The binder covers a surface made of an N-terminal helix, the end of a second helix, and a loop leading into a strand. This patch offers nonpolar side chains, a few acids and exposed backbone groups. It belongs to the target, a type II toxin-antitoxin system RelE/ParE family toxin from Methanohalophilus.

Target sequence: MDLYTFIECLANIDKSQLHYTAHFIKRWEARLSYYFSEIDDIYDVIANQTPVGILIQDEGKFKVHYTIDVVYDLIIVLSIKRLNPFEISLVTSYKQRANRRVREDEKSD

The starting minibinder has 92 residues and meets the target through its third and fourth helices.

Starting sequence: QSLRALSLPEGRDFFAAAAPVNRGLERGEEDSPQFRRDYDRMEAAADRLFARSADALLELIRSIGEGSRDPRVRHFAAVYYRKVLRRKKAAQ

Backbone model:
């Protein structure tokens, strides 16, 4: 799936099309529970926030960057679970210092 | 590949306004006041094109991103495309 087809599919995603891996849940609880009250808050990020970065990581895997705060970005790695119907797995998520985001925010993306 | 958006004056205006933004990204000049001015002009052109056809704007953004070998231009186009998709959905 090419990047722009993925962006279109992701923009129209609903909660039933998102799947959490055991690895994702473990990392979420260890790393991100301080920012979000429940795991389904990640759906609200994906569905409603404009990313500050979208990259192909490898075939069928996409790295999507979101803003958490002025210091950190939220990075979510997504993989294609199936194409028809479109479904994705949340592989992992982590925060990353936004030294790159600060420059990109200054570009008024 | 034929770009229907370029049959529109607003499409040609956006495509022309995007060129200096792409050059600024390629040169790493994103922090310059000139880049800010170029971006603002491109966004004004994008707003006019969106008012004619959101799909025409999406077509041109995708064409710019897919046609570029520069990672910064490709990244910028992908983000802008998602922004316009969200705006289109909100307008329905």
């Amino acid at each position: 799936m090419d990047l722009y087809t993925f962006i279109e599919c992701l923009a129209n995603i609903d909660k039933s099309q998102l799947h959490y891996t055991a690895h994702f849940i473990k990392r979420w609880e260890a790393r991100l529970s301080y920012y979000f009250s429940e795991i389904d808050d990640i759906y609200d990020v994906i569905a409603n926030q404009t990313p500050v970065g979208i990259l192909i990581q490898d075939e069928g895997k996409f790295k999507v960057h979101y803003t958490i705060d002025v210091v950190y970005d939220l990075i979510i790695v997504l993989s294609i679970k199936r194409l028809n119907p479109f479904e994705i797995s949340l592989v992992t998520s982590y925060k990353q210092r936004a030294n790159r985001r600060v420059r990109e925010d200054e570009k008024s993306d | 590949q034929s770009l229907r958006a370029l049959s529109l004056p607003e499409g040609r205006d956006f495509f022309a306004a995007a060129a200096p933004v792409n050059r600024g990204l390629e040169r790493g000049e994103e922090d310059s006041p000139q880049f800010r001015r170029d971006y603002d002009r491109m966004e004004a052109a994008a707003d006019r094109l969106f008012a004619r056809s959101a799909d025409a704007l999406l077509e041109l953004i995708r064409s710019i991103g897919e046609g570029s070998r520069d990672p910064r231009v490709r990244h910028f186009a992908a983000v802008y495309y998602r922004k316009v998709l969200r705006r289109k959905k909100a307008a329905q």

All structures and binding outcomes here are predictions, with no laboratory measurement behind them. Each design is made from, and compared with, the baseline, meaning the best sequence so far.

## Design 1

Q: On binder helix 4, Y81 lies against target Y4 and hydrogen-bonds to E8, K83 grazes target T50, and L85 rests on target I7, E8 and A11. What does Y81N+K83H+L85H do?

A: Predicted affinity falls, and no reliable pose emerges. Polar replacements at 81 and 85 probably cover the target's first helix less well. The starting sequence remains the baseline.

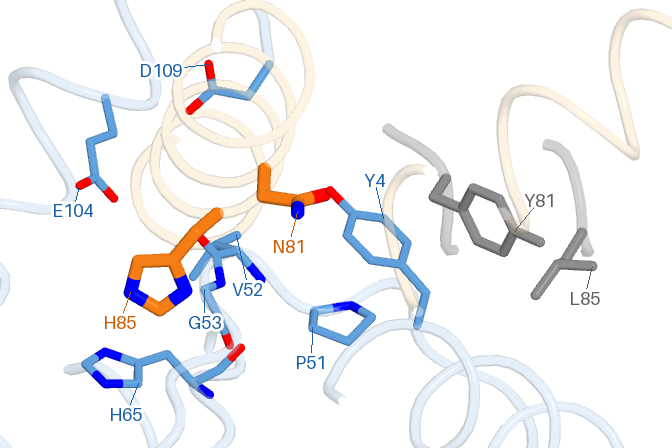
Y81N and L85H are overlaid on the baseline pose near target Y4, P51 and V52, with old side chains gray, new ones orange and target residues blue. These views use one predicted model apiece and draw its polar contacts as dashes; the discussion ignores those that don't recur across predictions.

## Design 2

Q: Binder E30, in a loop, has no steady target contact, while R62 on helix 3 forms a salt bridge with target D2 and leans on Y4. How does E30W+R62Y fare?

A: It lowers predicted affinity and leaves the binder's placement uncertain. Tyrosine cannot form the salt bridge, a plausible cost, though W30 may contribute.

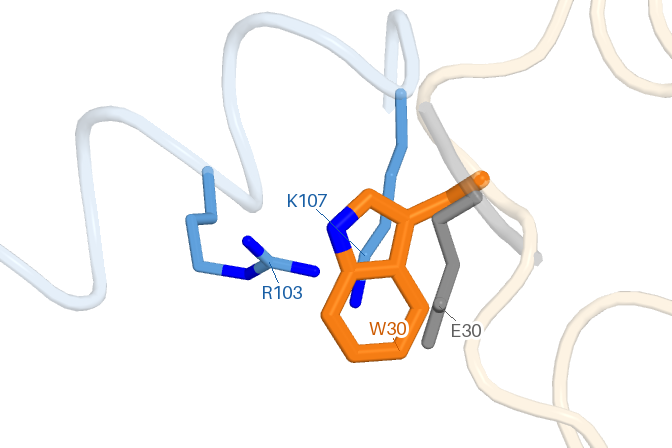
E30W is overlaid on the baseline pose beside target R103 and K107.

## Design 3

Q: On helix 4, P71 makes no lasting target contact, while H75 hydrogen-bonds to the backbone of target V52 and touches G53. What follows from P71R+H75S?

A: Predicted affinity rises sharply, and both changes enter the baseline. S75 hydrogen-bonds to the backbone of target I54, and R71 just brushes target L55. Binder A78 now meets target I54, and binder K83 settles on target T50. The smaller serine may let the helix sit closer to the strand, although replacing proline could also adjust the helix.

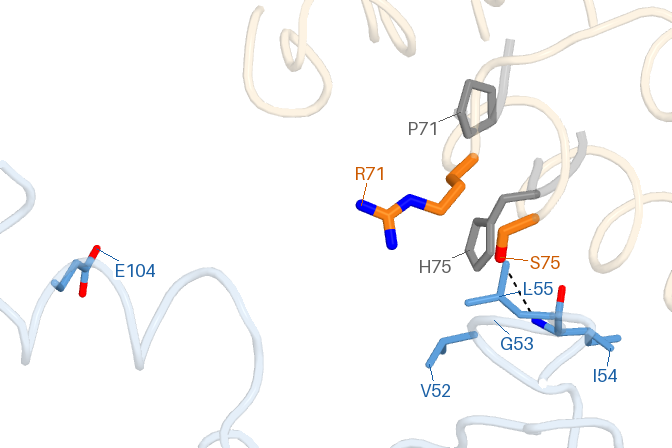
H75S and P71R appear with target V52, G53, I54 and L55.

## Design 4

Q: Binder A78 nestles against target L3 and I54, and its neighbor V79 covers target P51, V52 and G53. D40, on helix 2, has no steady target partner. What happens with D40E+A78P+V79A?

A: Predicted affinity falls steeply. P78 and A79 keep the same partners, with P78 adding target Y4, while E40 stays unengaged. Binder S75 even gains a backbone-to-backbone hydrogen bond with target I54. These contacts do not explain the loss, but proline may strain the helix, and alanine fills less space than valine.

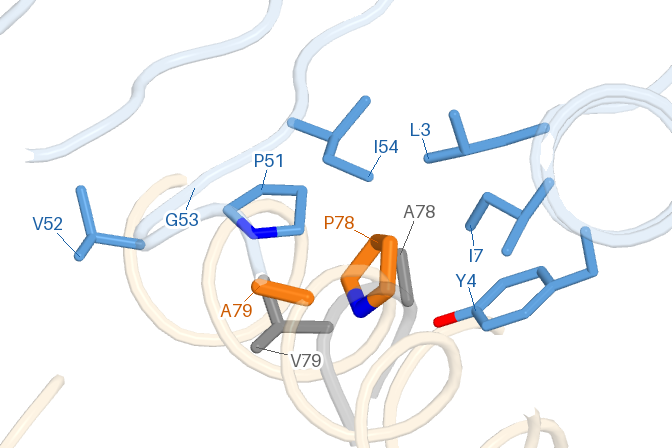
V79A and A78P are shown among target L3, Y4, P51 and I54.

## Design 5

Q: E66 on helix 3 touches target Y4 and sits near the like-charged D2, while binder L85 contacts target I7 and E8. What is the effect of E66Y+L85A?

A: The fall in predicted affinity is large, with no dependable pose. Any relief of charge repulsion is perhaps outweighed by lost leucine packing or the bulk of tyrosine.

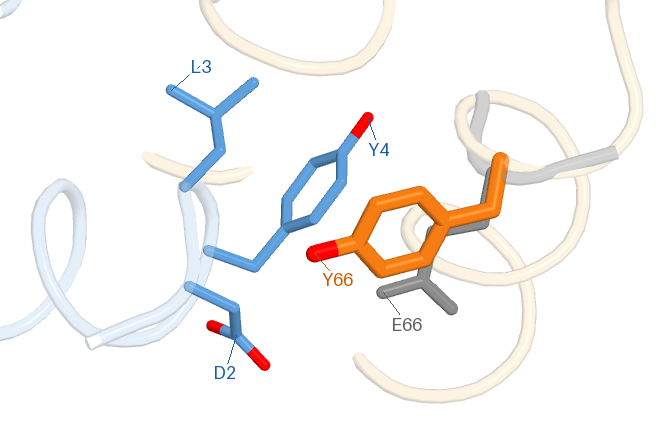
E66Y is drawn with target D2, L3 and Y4.

## Design 6

Q: Binder Y81 engages target Y4 and E8, and R86, farther along helix 4, hydrogen-bonds to the backbone of target A47. Where does Y81A+R86K lead?

A: Predicted affinity drops a long way, and the complex cannot be modelled with confidence. Alanine lacks both ring and hydroxyl, and lysine is a less versatile hydrogen-bond donor than arginine, so either could be responsible.

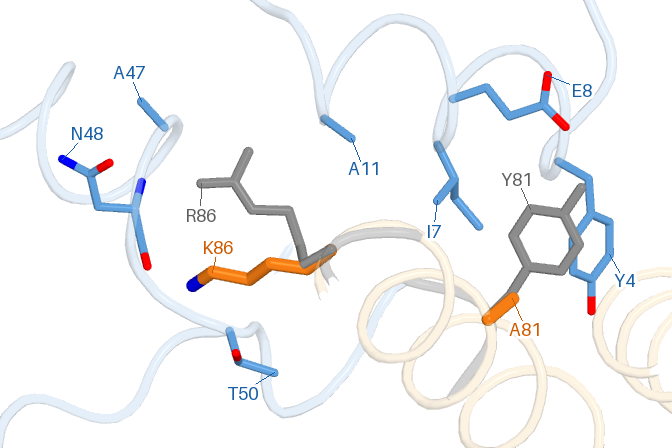
R86K and Y81A are overlaid on the baseline pose near target Y4, E8, A47 and N48.

## Design 7

Q: Binder R62 pairs with target D2, and binder Y81 hydrogen-bonds to target E8. Both also touch target Y4. How does R62E+Y81R compare?

A: Predicted affinity falls heavily, with no clear docking position. Glutamate would probably repel target D2, and any attraction between R81 and target E8 seems insufficient to compensate.

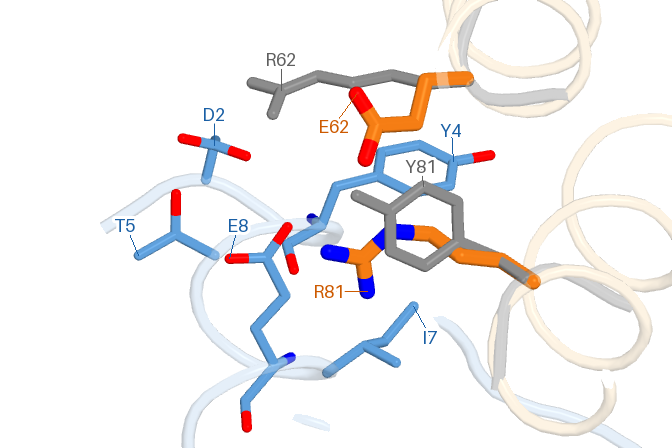
Y81R and R62E are overlaid on the baseline pose beside target D2, Y4 and E8.

## Design 8

Q: G65 on helix 3 skims target Y4. On helix 4, V79 lies over target P51, V52 and G53, while K88 has no stable contact. What comes of G65A+V79S+K88R?

A: A large fall in predicted affinity follows, and the pose is unresolved. Serine may be too small and polar to replace valine, though alanine could also crowd position 65.

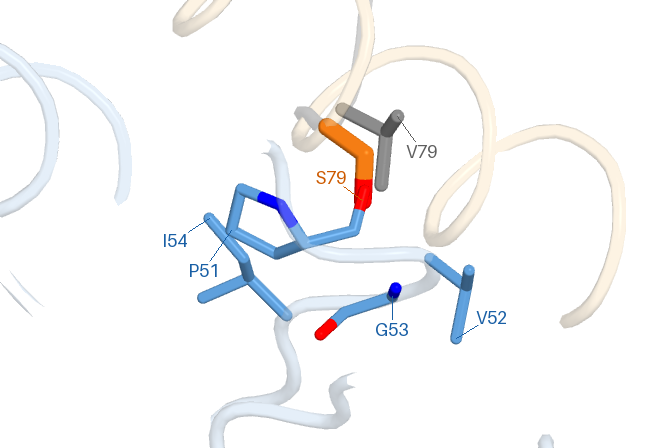
V79S appears with target P51, V52, G53 and I54.

## Design 9

Q: Binder S75 hydrogen-bonds to the backbone of target I54, and A78, a helical turn away, touches target L3 and I54. What does S75L+A78L bring?

A: Predicted affinity falls sharply, leaving no trustworthy pose. Leucine cannot make serine's side-chain hydrogen bond, and the added bulk probably holds the helix away from the strand.

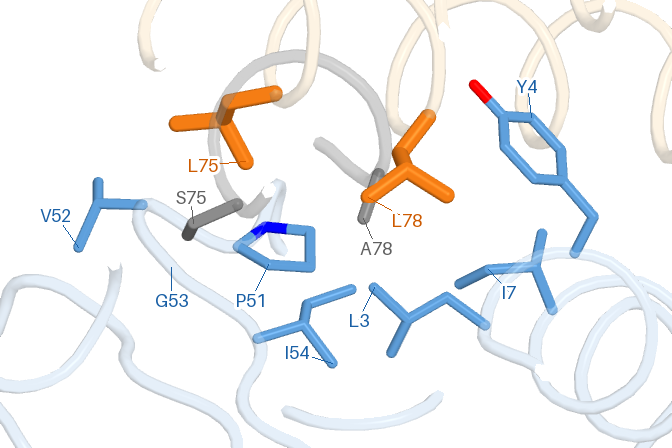
A78L and S75L are shown with target L3, I7, G53 and I54.

## Design 10

Q: S75V+A78I puts beta-branched side chains at the same binder positions, which face target L3 and I54. What is the result?

A: Predicted affinity again falls far, and placement is uncertain. Branching next to the backbone likely crowds this close approach, and both residues favor helices less than alanine does.

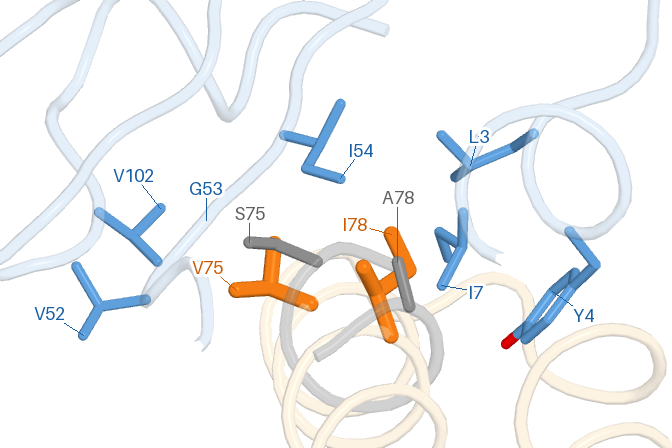
A78I and S75V are drawn near target L3, V52, G53 and I54.

## Design 11

Q: On helix 3, R62 bridges to target D2 and rests on Y4, which binder G65 only grazes. How does the interface respond to R62F+G65M?

A: Predicted affinity drops steeply, without a convincing pose. Extra nonpolar surface near target Y4 apparently cannot replace the charge pair, and methionine may not fit where glycine sits.

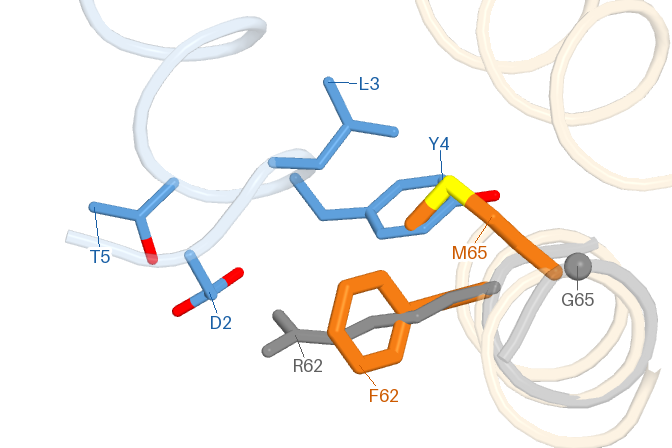
R62F and G65M are overlaid on the baseline pose near target D2, L3 and Y4.

## Design 12

Q: Binder I61 lightly touches target Y4, next to the salt bridge from binder R62 to target D2. What about I61Y+R62S?

A: This brings a large fall in predicted affinity and no settled pose. Serine is short and uncharged, so the missing salt bridge is again a suspect, alongside the larger ring at 61.

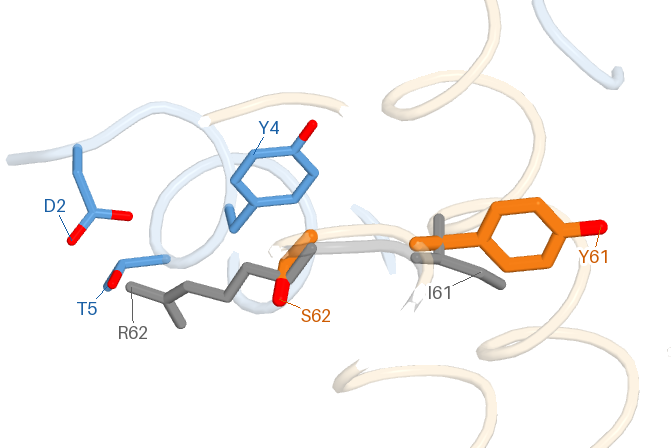
R62S and I61Y appear beside target D2, Y4 and T5.

## Design 13

Q: Binder A5 lies in a loop without steady target contact, while A78 sits against target L3 and I54. Which way does A5G+A78G go?

A: Predicted affinity falls. G5 remains unengaged, and G78 makes only glancing contact with target Y4, I7 and I54. The methyl group of A78 probably fills a small hollow, and glycine may also loosen the helix.

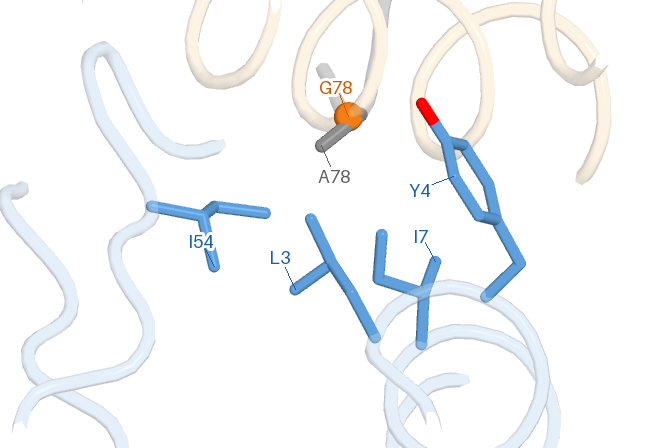
A78G is shown among target L3, Y4, I7 and I54.

## Design 14

Q: With binder S75 bonded to the target's I54 backbone and binder A78 against target L3 and I54, what does S75L+A78V do?

A: Predicted affinity falls greatly, and no pose is reliable. Even valine may be too large at 78, but its effect cannot be separated from losing the hydroxyl at 75.

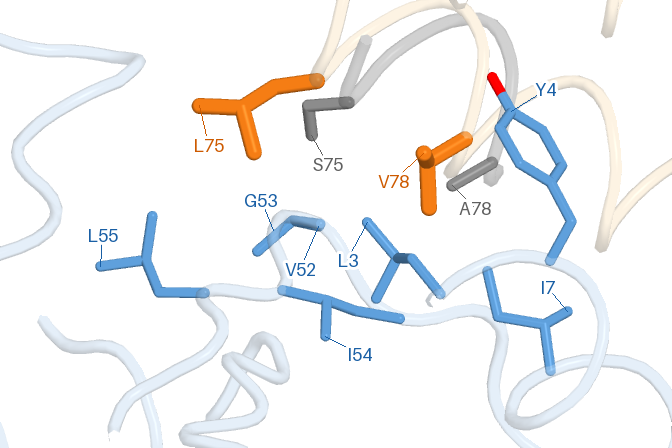
A78V and S75L are drawn with target L3, G53, I54 and L55.

## Design 15

Q: Binder A78 contacts target L3 and I54, while binder R86 reaches the backbone of target A47. How does A78L+R86I turn out?

A: The design suffers a steep fall in predicted affinity, with its position left unclear. Crowding at 78 is plausible, as is the loss of arginine's hydrogen bonding at 86.

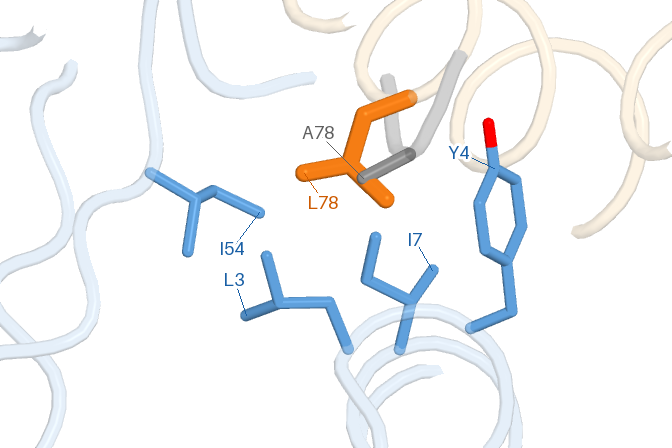
A78L appears among target L3, Y4, I7 and I54.

## Design 16

Q: Binder E66 lies by target D2 and Y4, A78 by target L3 and I54, and K83 on target T50. What follows from E66K+A78W+K83S?

A: Predicted affinity falls sharply, with no credible pose. Lysine should suit the nearby acid, but tryptophan probably overfills the space at 78, and serine may not reach target T50.

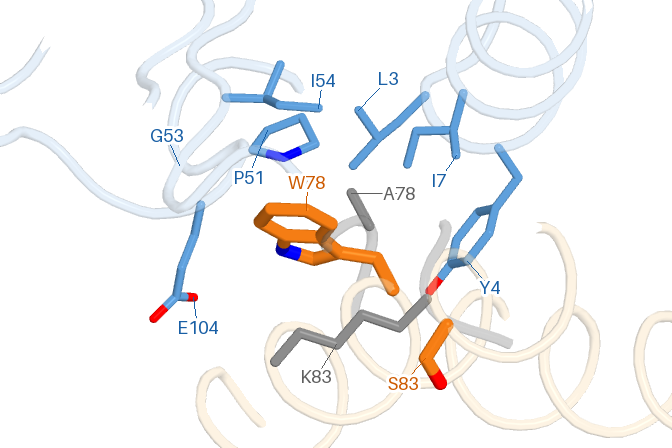
A78W and K83S are shown with target L3, I7, P51 and I54.

## Design 17

Q: Binder S7, in a loop, has no steady contact. On helix 4, R74 brushes target Y4, and R82 lies against target I7, A11 and P51. What happens with S7D+R74Q+R82L?

A: Predicted affinity rises greatly, and all three changes join the baseline. L82 keeps arginine's partners, Q74 still brushes target Y4, and D7 remains unengaged. Binder L85 gains target A11 and binder R86 hydrogen-bonds to the target's I46 backbone, while binder V79 loses target V52. Leucine likely suits this nonpolar patch better than a charged side chain, though its effect is not isolated.

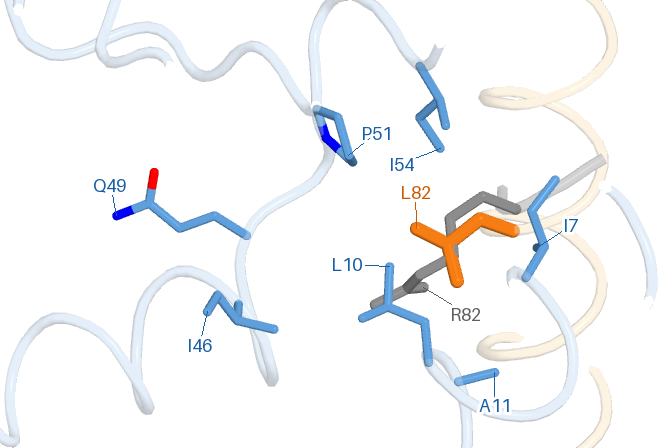
R82L is drawn among target I7, L10, A11, I46 and P51.

## Design 18

Q: Binder S75 now touches target L55 as well as bonding to the I54 backbone, and binder L82 covers target I7, A11 and P51. How does S75F+L82R fare?

A: Predicted affinity falls a long way. F75 spreads over target V52, G53, L55, H65 and V102, while R82 trades target A11 for a hydrogen bond to the Q49 backbone. Binder V79 regains target V52 but loses I54, and binder A78 loses target L3 and I54. The ring may lever the helix away, and the restored charge may add to the cost.

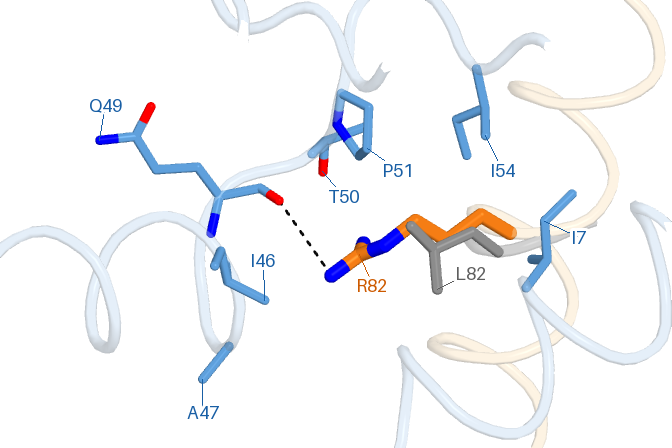
L82R appears with target I7, Q49, T50 and P51.

## What this target wants

Design 17 is the best overall. It carries S7D+P71R+R74Q+H75S+R82L, with a confidently modelled interface and predicted affinity far above the start.

Final sequence: QSLRALDLPEGRDFFAAAAPVNRGLERGEEDSPQFRRDYDRMEAAADRLFARSADALLELIRSIGEGSRDRRVQSFAAVYYLKVLRRKKAAQ

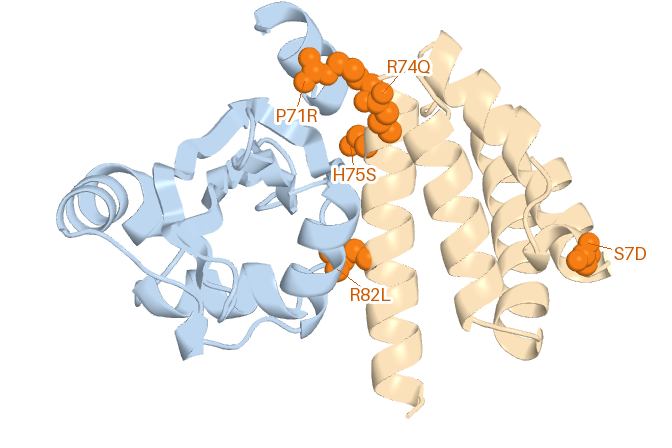
The final complex shows the target in pale blue and the binder in pale orange, with side chains that differ from the start as orange spheres.

The predictions favor a binder whose fourth helix lies close against the target. Because every design combines changes, the preferences at single positions are inferences.

Beside the target strand, small residues do best: serine at 75 to hydrogen-bond to the target's I54 backbone, and alanine at 78 to fit against target L3 and I54. Medium-sized nonpolar residues follow, with V79 over target P51, G53 and I54, and L82 and L85 over target I7 and A11.

Polar contacts surround this core. Binder Y81 combines ring packing with a hydrogen bond to target E8, K83 rests on target T50, and R86 bonds to the backbone of target I46, A47 and Q49. From helix 3, R62 supplies a positive charge for target D2. Binder E66 looks mismatched beside that acid, yet neither design replacing it improves.

The predictions argue against bulk at 75 or 78, proline or glycine at 78, and arginine at 82. They also discourage smaller or more polar residues at 79 and 85, and giving up R62, Y81 or R86.